Target, a PTS permease: MITLLRVDHRLLHGQVAFSWTQYVGADCILIANDSVPEDELRKTTIKLAKPPSVKLVIKNINDAIEAIKSGVTDKYNLFIVVESVNDAWRIACAIGEIKSINLGGIKAKEGSKNISKAINLLPTEIEQLQQLVGKGVEVEIRQVPNDRKQLFTECV

Starting binder, a nanobody (VHH): QVQLVESGGGLVQAGGSLRLSCAASGFLDGIETTAWFRRAPGKEREFVAAISRSGRKTFYTDSVKGRFTISRDHAKNTVSLQMNSLRPEDTAVYYCAALDTGSTTGSHKTYWGQGTRVTVSA

Modelled complex:
């Protein structure tokens, strides 16, 4: 069962990795990213941040979607982490079970607007998130579980 | 910007030891991981060992486990690779790499040093 889909430009890092994994009761973390599977340094960085006693799986976006659809992940309390809104949108469009997306950290880019402290969104990313909200997906903003939940729709 | 400078390479007989050092300078706030890679003649660059920012977590490729030790000196901003029980197949150019995952406004970037040559003779 998917426990959370989180967008974090740093993927899995520091105490954020530990706190979210514990909060959602995850026993498996899926890092879905099109470049990380071929980038040994980024993979190793993620492995070093992994909480103890939690399975870590790193796949490109299409392979992650196929793994979820096939049911091989159904036995896990699955925590999914992606780097970008576009990657979250790709997964949420393909996987109807995604009902909530957490925006954890999205760095500023040329043309982006600061929506919240750590959340910077391009117009195209705002459109993608609005599309998901229109399909009944909750989009919420928290860096750590103890932060007050803020809805994306309240910031735009 | 981050700059990495390797040192400590050289010629050593099989069974010997070398200690490589990687000195880092520049804006280091975003560096999450520092690692050693190596490129043997005619081969692709391959991962050797990595260490976390805190120095508490390490990871090694299987072929060097038990022989190589990666460590971090925070005061000097250096990462070292102690290489023991060296074999001719450890002959390679060794590169220091650092992953900058950035602050809230930066891009992910990997910085590479120029490399230091290690030759292990039979």

The site combines a helical surface of the target (E40, L41, R42, T44, T45 and L48) with nearby loop residues, including H9, R10 and K107. Numbering is sequential along each chain and follows no antibody scheme. All structures and binding effects come from computation, and none has been measured.

At the start, binder T33, F37, L99 and T110 gather around target L41, while binder F47, K57 and F59 extend the contact along the helical surface. Binder E32 forms a salt bridge with target R10. Each round makes replacements in the parent sequence, meaning the best design so far, and is judged against it.

## Round 1: L99W

L99W enlarges a CDR3 leucine that rests against target L41, R42 and T45. The replacement is predicted to weaken binding and is not kept. The variant cannot be placed reliably on the target, but the rigid indole may be too large for the space that leucine fills.

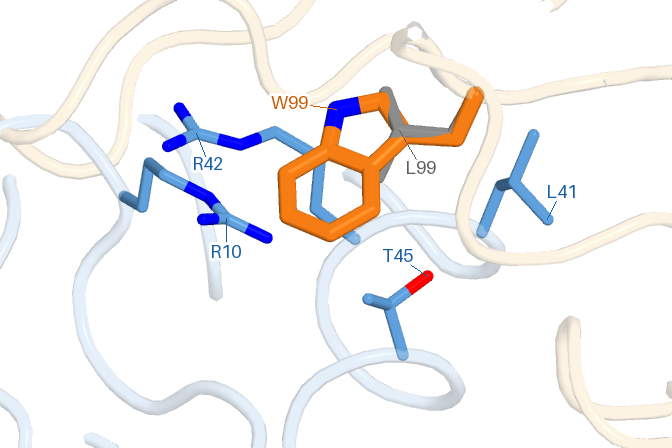
L99W laid onto the parent pose, with the old side chain gray, the new one orange and target R10, L41, R42 and T45 blue. Each close-up shows one of several predicted models, with close polar atoms joined by dashes; some don't hold up in repeat predictions, and the text doesn't count them.

## Round 2: I51V+L99N

This pair shortens I51 in CDR2, which only grazes target L48, and puts an amide in place of the leucine against target L41, R42 and T45. With I51V+L99N, the modelled association with the target seems to hold, and the parent sequence stays.

N99 still contacts target L41 and hydrogen-bonds to T45, but no longer packs against R42. Binder T33 and F47 lose their packing with target L41 and E40, respectively. The new hydrogen bond may offset these losses.

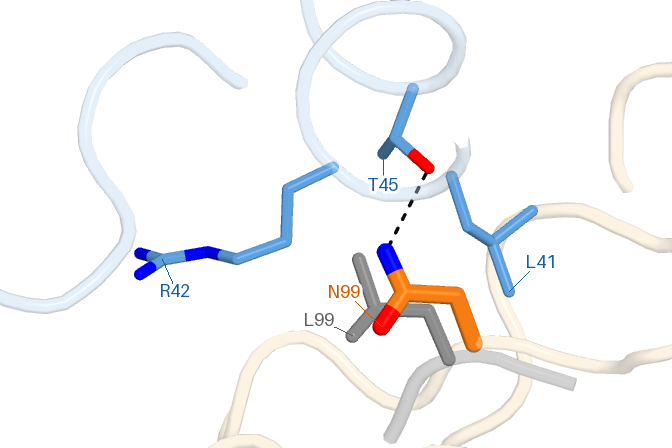
L99N beside target L41, R42 and T45.

## Round 3: T104F

T104F places an aromatic ring at a CDR3 position that brushes target K107 and A108. It appears to impair predicted binding severely and is discarded. No dependable pose emerges, and the faint original contacts do not explain so large an effect.

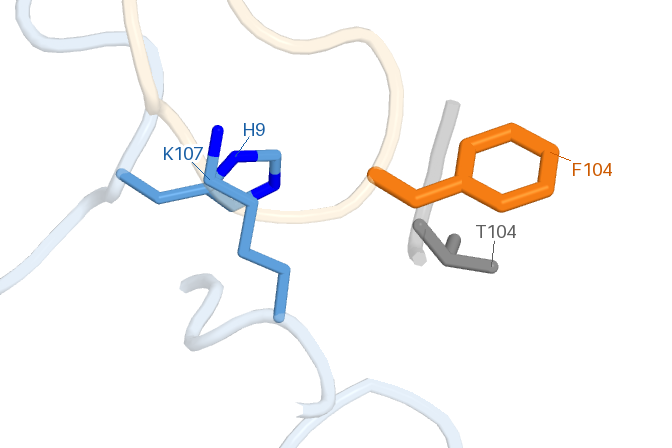
T104F laid onto the parent pose, near target H9 and K107.

## Round 4: L99I+T104S

L99I moves a side-chain branch next to target L41, R42 and T45, while T104S removes a methyl group near target K107 and A108. The pair is predicted to weaken binding greatly and is dropped. Its contacts are uncertain. Branching closer to the backbone could spoil the fit at position 99, but either replacement may be responsible.

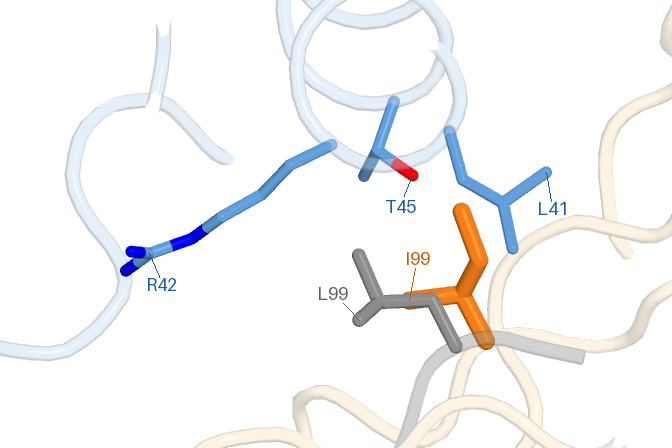
L99I with target L41, R42 and T45.

## Round 5: I51Y+L99I

The same isoleucine, at the position facing target L41, R42 and T45, now accompanies a tyrosine in place of I51, which skims target L48. With I51Y+L99I, the computed association seems to deteriorate sharply, so the parent sequence stands. No reliable complex is obtained. A second large loss with L99I casts suspicion on it, although neither round isolates it.

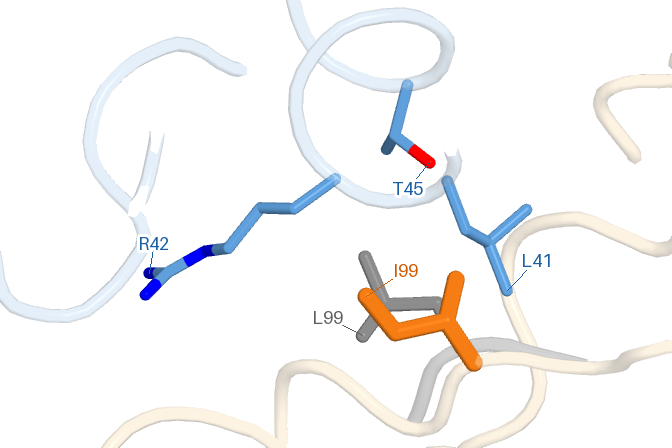
L99I and the surrounding target residues L41, R42 and T45.

## Round 6: A98Y

A98Y replaces a small CDR3 residue in marginal contact with target L41. It appears to impair modelled binding and is not retained. The binding geometry is unresolved, but a tyrosine at the base of CDR3 might crowd the loop and displace the adjacent binder L99.

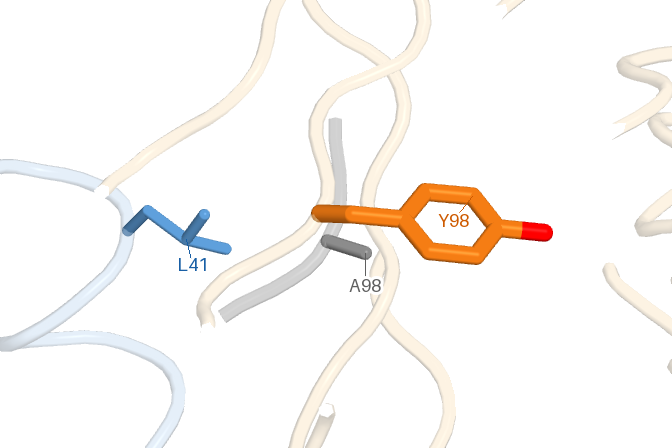
A98Y near target L41.

## Round 7: T104R+H108S

Both replacements lie in CDR3. T104 lightly touches target K107 and A108, whereas H108 hydrogen-bonds to the backbone of target H9 and leans on R42. T104R+H108S is expected to weaken binding and is set aside. Loss of the histidine contacts could contribute, as could added positive charge near target K107, but there is no trustworthy pose to support either idea.

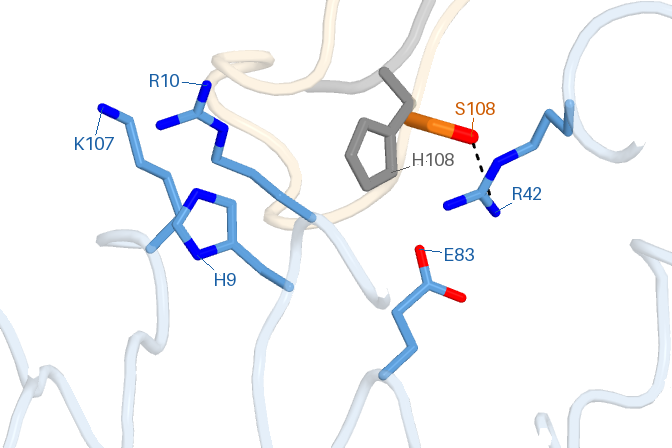
H108S among target H9, R10, R42, E83 and K107.

## Round 8: A35I

A35I adds hydrophobic bulk to a CDR1 residue that just reaches target L41. With A35I, the predicted association seems to deteriorate, and alanine is retained. The new contacts cannot be assigned. Target L41 is already surrounded by binder side chains, so there may be little room for isoleucine.

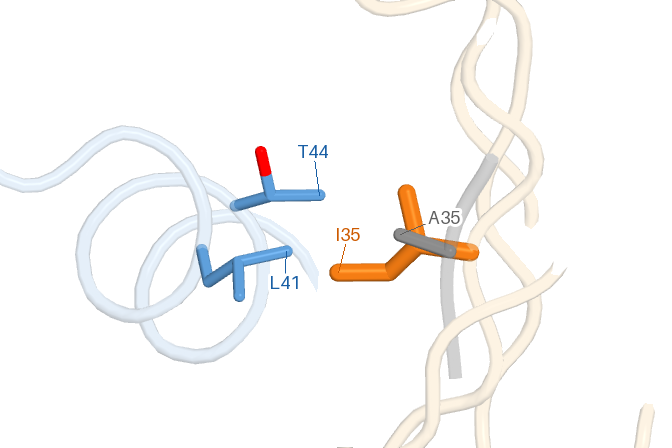
A35I beside target L41 and T44.

## Round 9: F59T

F59T removes a CDR2 ring that lies against target T44 and K47. It appears to have essentially no effect on predicted binding, and the parent sequence keeps F59. T59 contacts target L48 instead, which suggests that a smaller residue can compensate by using a neighboring patch.

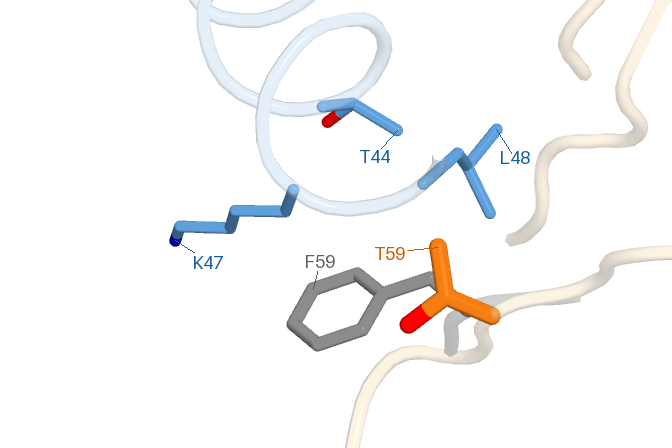
F59T with target T44, K47 and L48.

## Round 10: T33V+I51M

T33 in CDR1 sits against target L41 and T45 and hydrogen-bonds to the latter, while I51 scarcely meets target L48. T33V+I51M weakens computed binding and is not carried forward. The pose is uncertain. Valine resembles threonine in shape but lacks its hydroxyl, so loss of the hydrogen bond is a plausible cause, although I51M may also contribute.

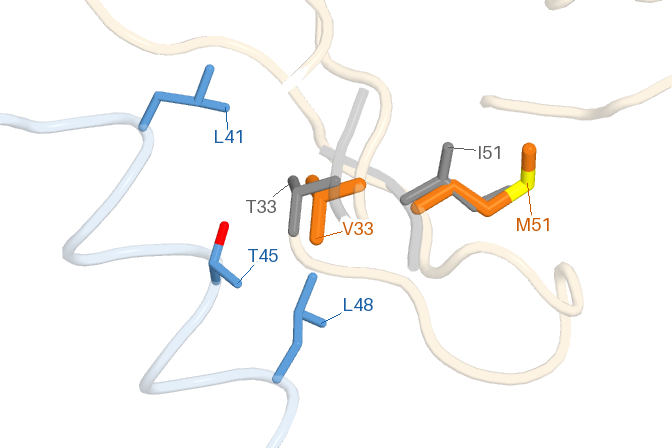
T33V+I51M beside target L41, T45 and L48.

## Round 11: I51A+A97F

I51A trims a side chain at the fringe of target L48, and A97F enlarges a CDR3 residue that grazes target L41. With I51A+A97F, the modelled association seems to deteriorate greatly, and both are rejected. No clear binding mode emerges. Crowding at position 97 or a cavity within the binder at position 51 could be responsible.

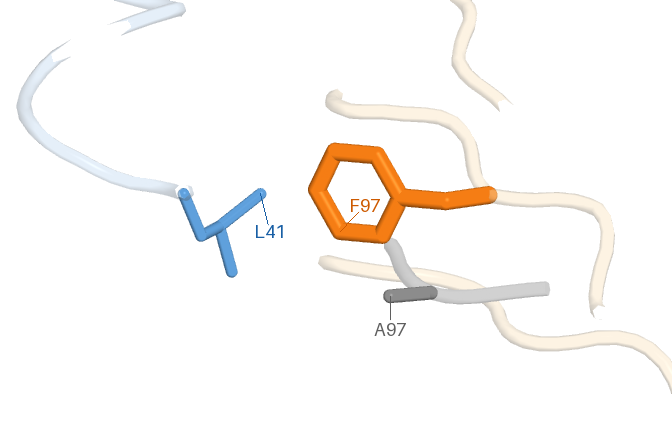
A97F near target L41.

## Round 12: T33Q+T105W

T33Q lengthens the residue that contacts target L41 and hydrogen-bonds to T45. T105W adds an indole where CDR3 brushes target K107 and A108. The pair appears to impair predicted binding severely, leaving the parent sequence unchanged. Without a reliable pose the cause is open: glutamine may overreach its partner, or tryptophan may crowd the target loops.

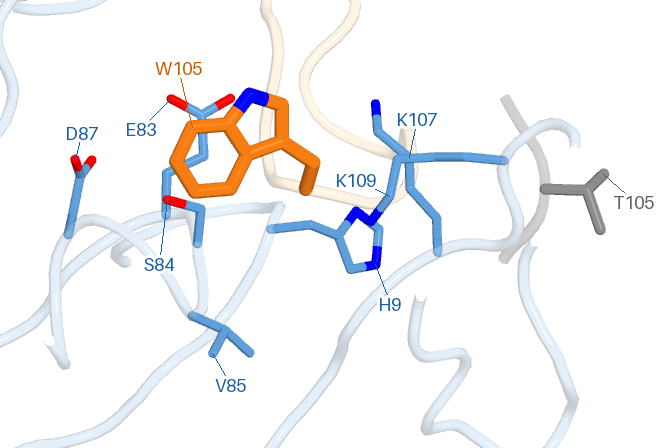
T105W laid onto the parent pose, with target residues including H9, E83, K107 and K109.

## Round 13: T101L+H108S

T101 in CDR3 makes only glancing contact with target R10 and K107, while H108 engages the backbone of target H9 and rests on R42. T101L+H108S is predicted to improve binding, and this variant becomes the parent sequence.

L101 packs against target R10 and R42, whereas S108 loses the backbone hydrogen bond and hardly reaches R42. Arginine has an aliphatic stem that suits a leucine neighbor, so the new packing probably helps. Neither replacement is tested alone, however, and H108S also belongs to the unfavorable pair of round 7.

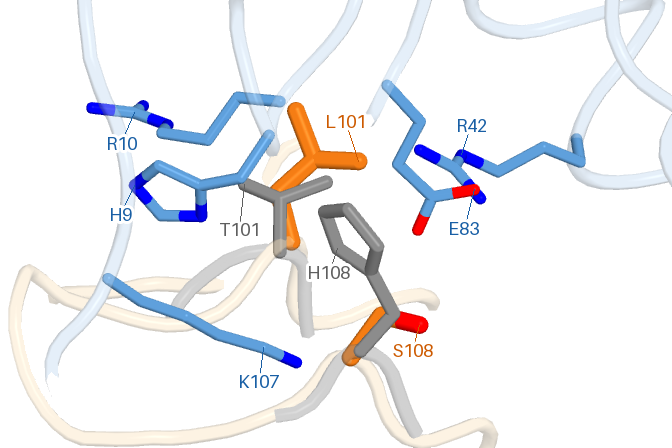
T101L+H108S among target H9, R10, R42, E83 and K107.

## Round 14: S52F

S52F replaces a small polar CDR2 residue that only skims target L48. With S52F, the computed association seems to improve, and the replacement joins the parent sequence.

F52 lies against target T45 and L48, and the pose shifts. Binder R45 gains a salt bridge to target E40, binder F59 reaches target L48, and binder T110 hydrogen-bonds to target D39. In exchange, binder E32 and F47 stop packing against target T45 and E40, respectively, and binder K57 loses its hydrogen bond to the target L48 backbone. The gain likely reflects both the covering of nonpolar surface by the ring and this wider rearrangement.

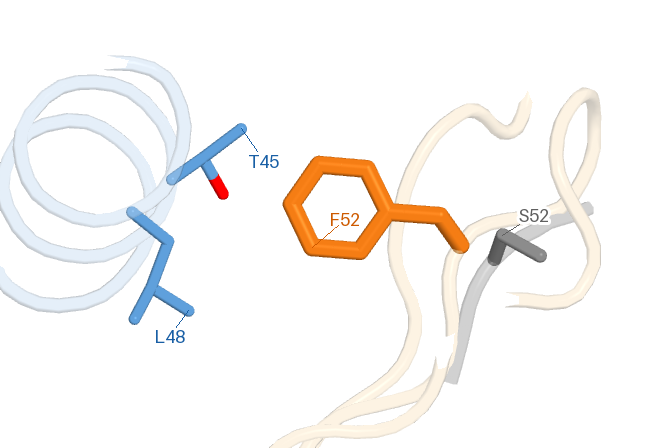
S52F beside target T45 and L48, with the earlier binder laid onto the new pose.

## Round 15: R56D+T104R

R56D reverses the charge of a CDR2 residue with no persistent target contact. T104R adds a charge at a position that now grazes target K109. The pair appears to improve predicted binding and is adopted.

Neither new residue touches the target consistently, so contacts do not explain the gain. Longer-range electrostatics or loop conformation may be involved. T104R accompanies a loss in round 7, with a different partner and parent sequence, so its own effect remains unknown.

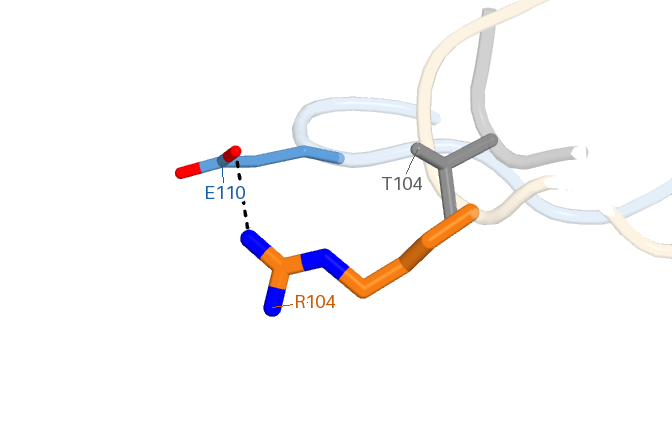
T104R with target E110.

## The resulting design and what the predictions favor

Best design: QVQLVESGGGLVQAGGSLRLSCAASGFLDGIETTAWFRRAPGKEREFVAAIFRSGDKTFYTDSVKGRFTISRDHAKNTVSLQMNSLRPEDTAVYYCAALDLGSRTGSSKTYWGQGTRVTVSA

This sequence carries S52F+R56D+T101L+T104R+H108S. It is predicted to bind far better than the starting nanobody, with moderate confidence in the modelled interface.

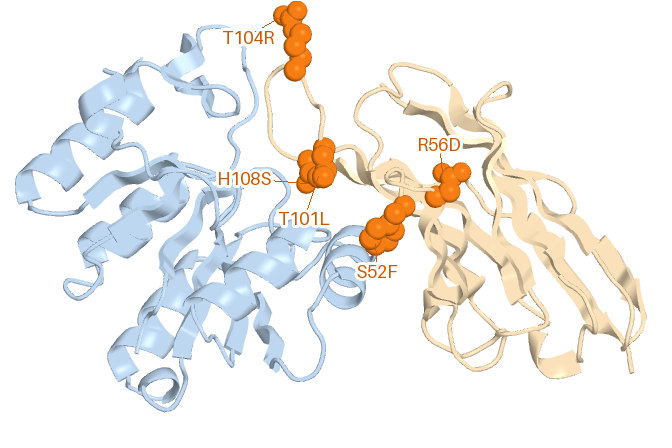
The whole final complex, with the target pale blue, the binder pale orange and side chains that differ from the start as orange spheres.

The predictions favor a hydrophobic cover over the target's helical surface. Binder F37, A97, L99 and T110 enclose target L41, while the rings of binder F47, F52 and F59 cluster on target L48. Binder L101 extends the packing to target R10. Polar links surround this core: binder E32 and R45 form salt bridges with target R10 and E40, and the small hydroxyl-bearing binder residues T33, S108 and T110 hydrogen-bond to target T45, R42 and D39, respectively.

An aromatic ring at binder position 52 is the only predicted gain traced to a single replacement. Position 99 suits leucine and tolerates the similarly shaped asparagine alongside I51V, while position 59 tolerates threonine, at least before the pose shifts. The predictions disfavor added bulk near target L41, as in A35I, A98Y and L99W, and strongly disfavor phenylalanine at binder position 104. On the weaker evidence of paired replacements, they also argue for keeping T33 and avoiding L99I, A97F and T105W.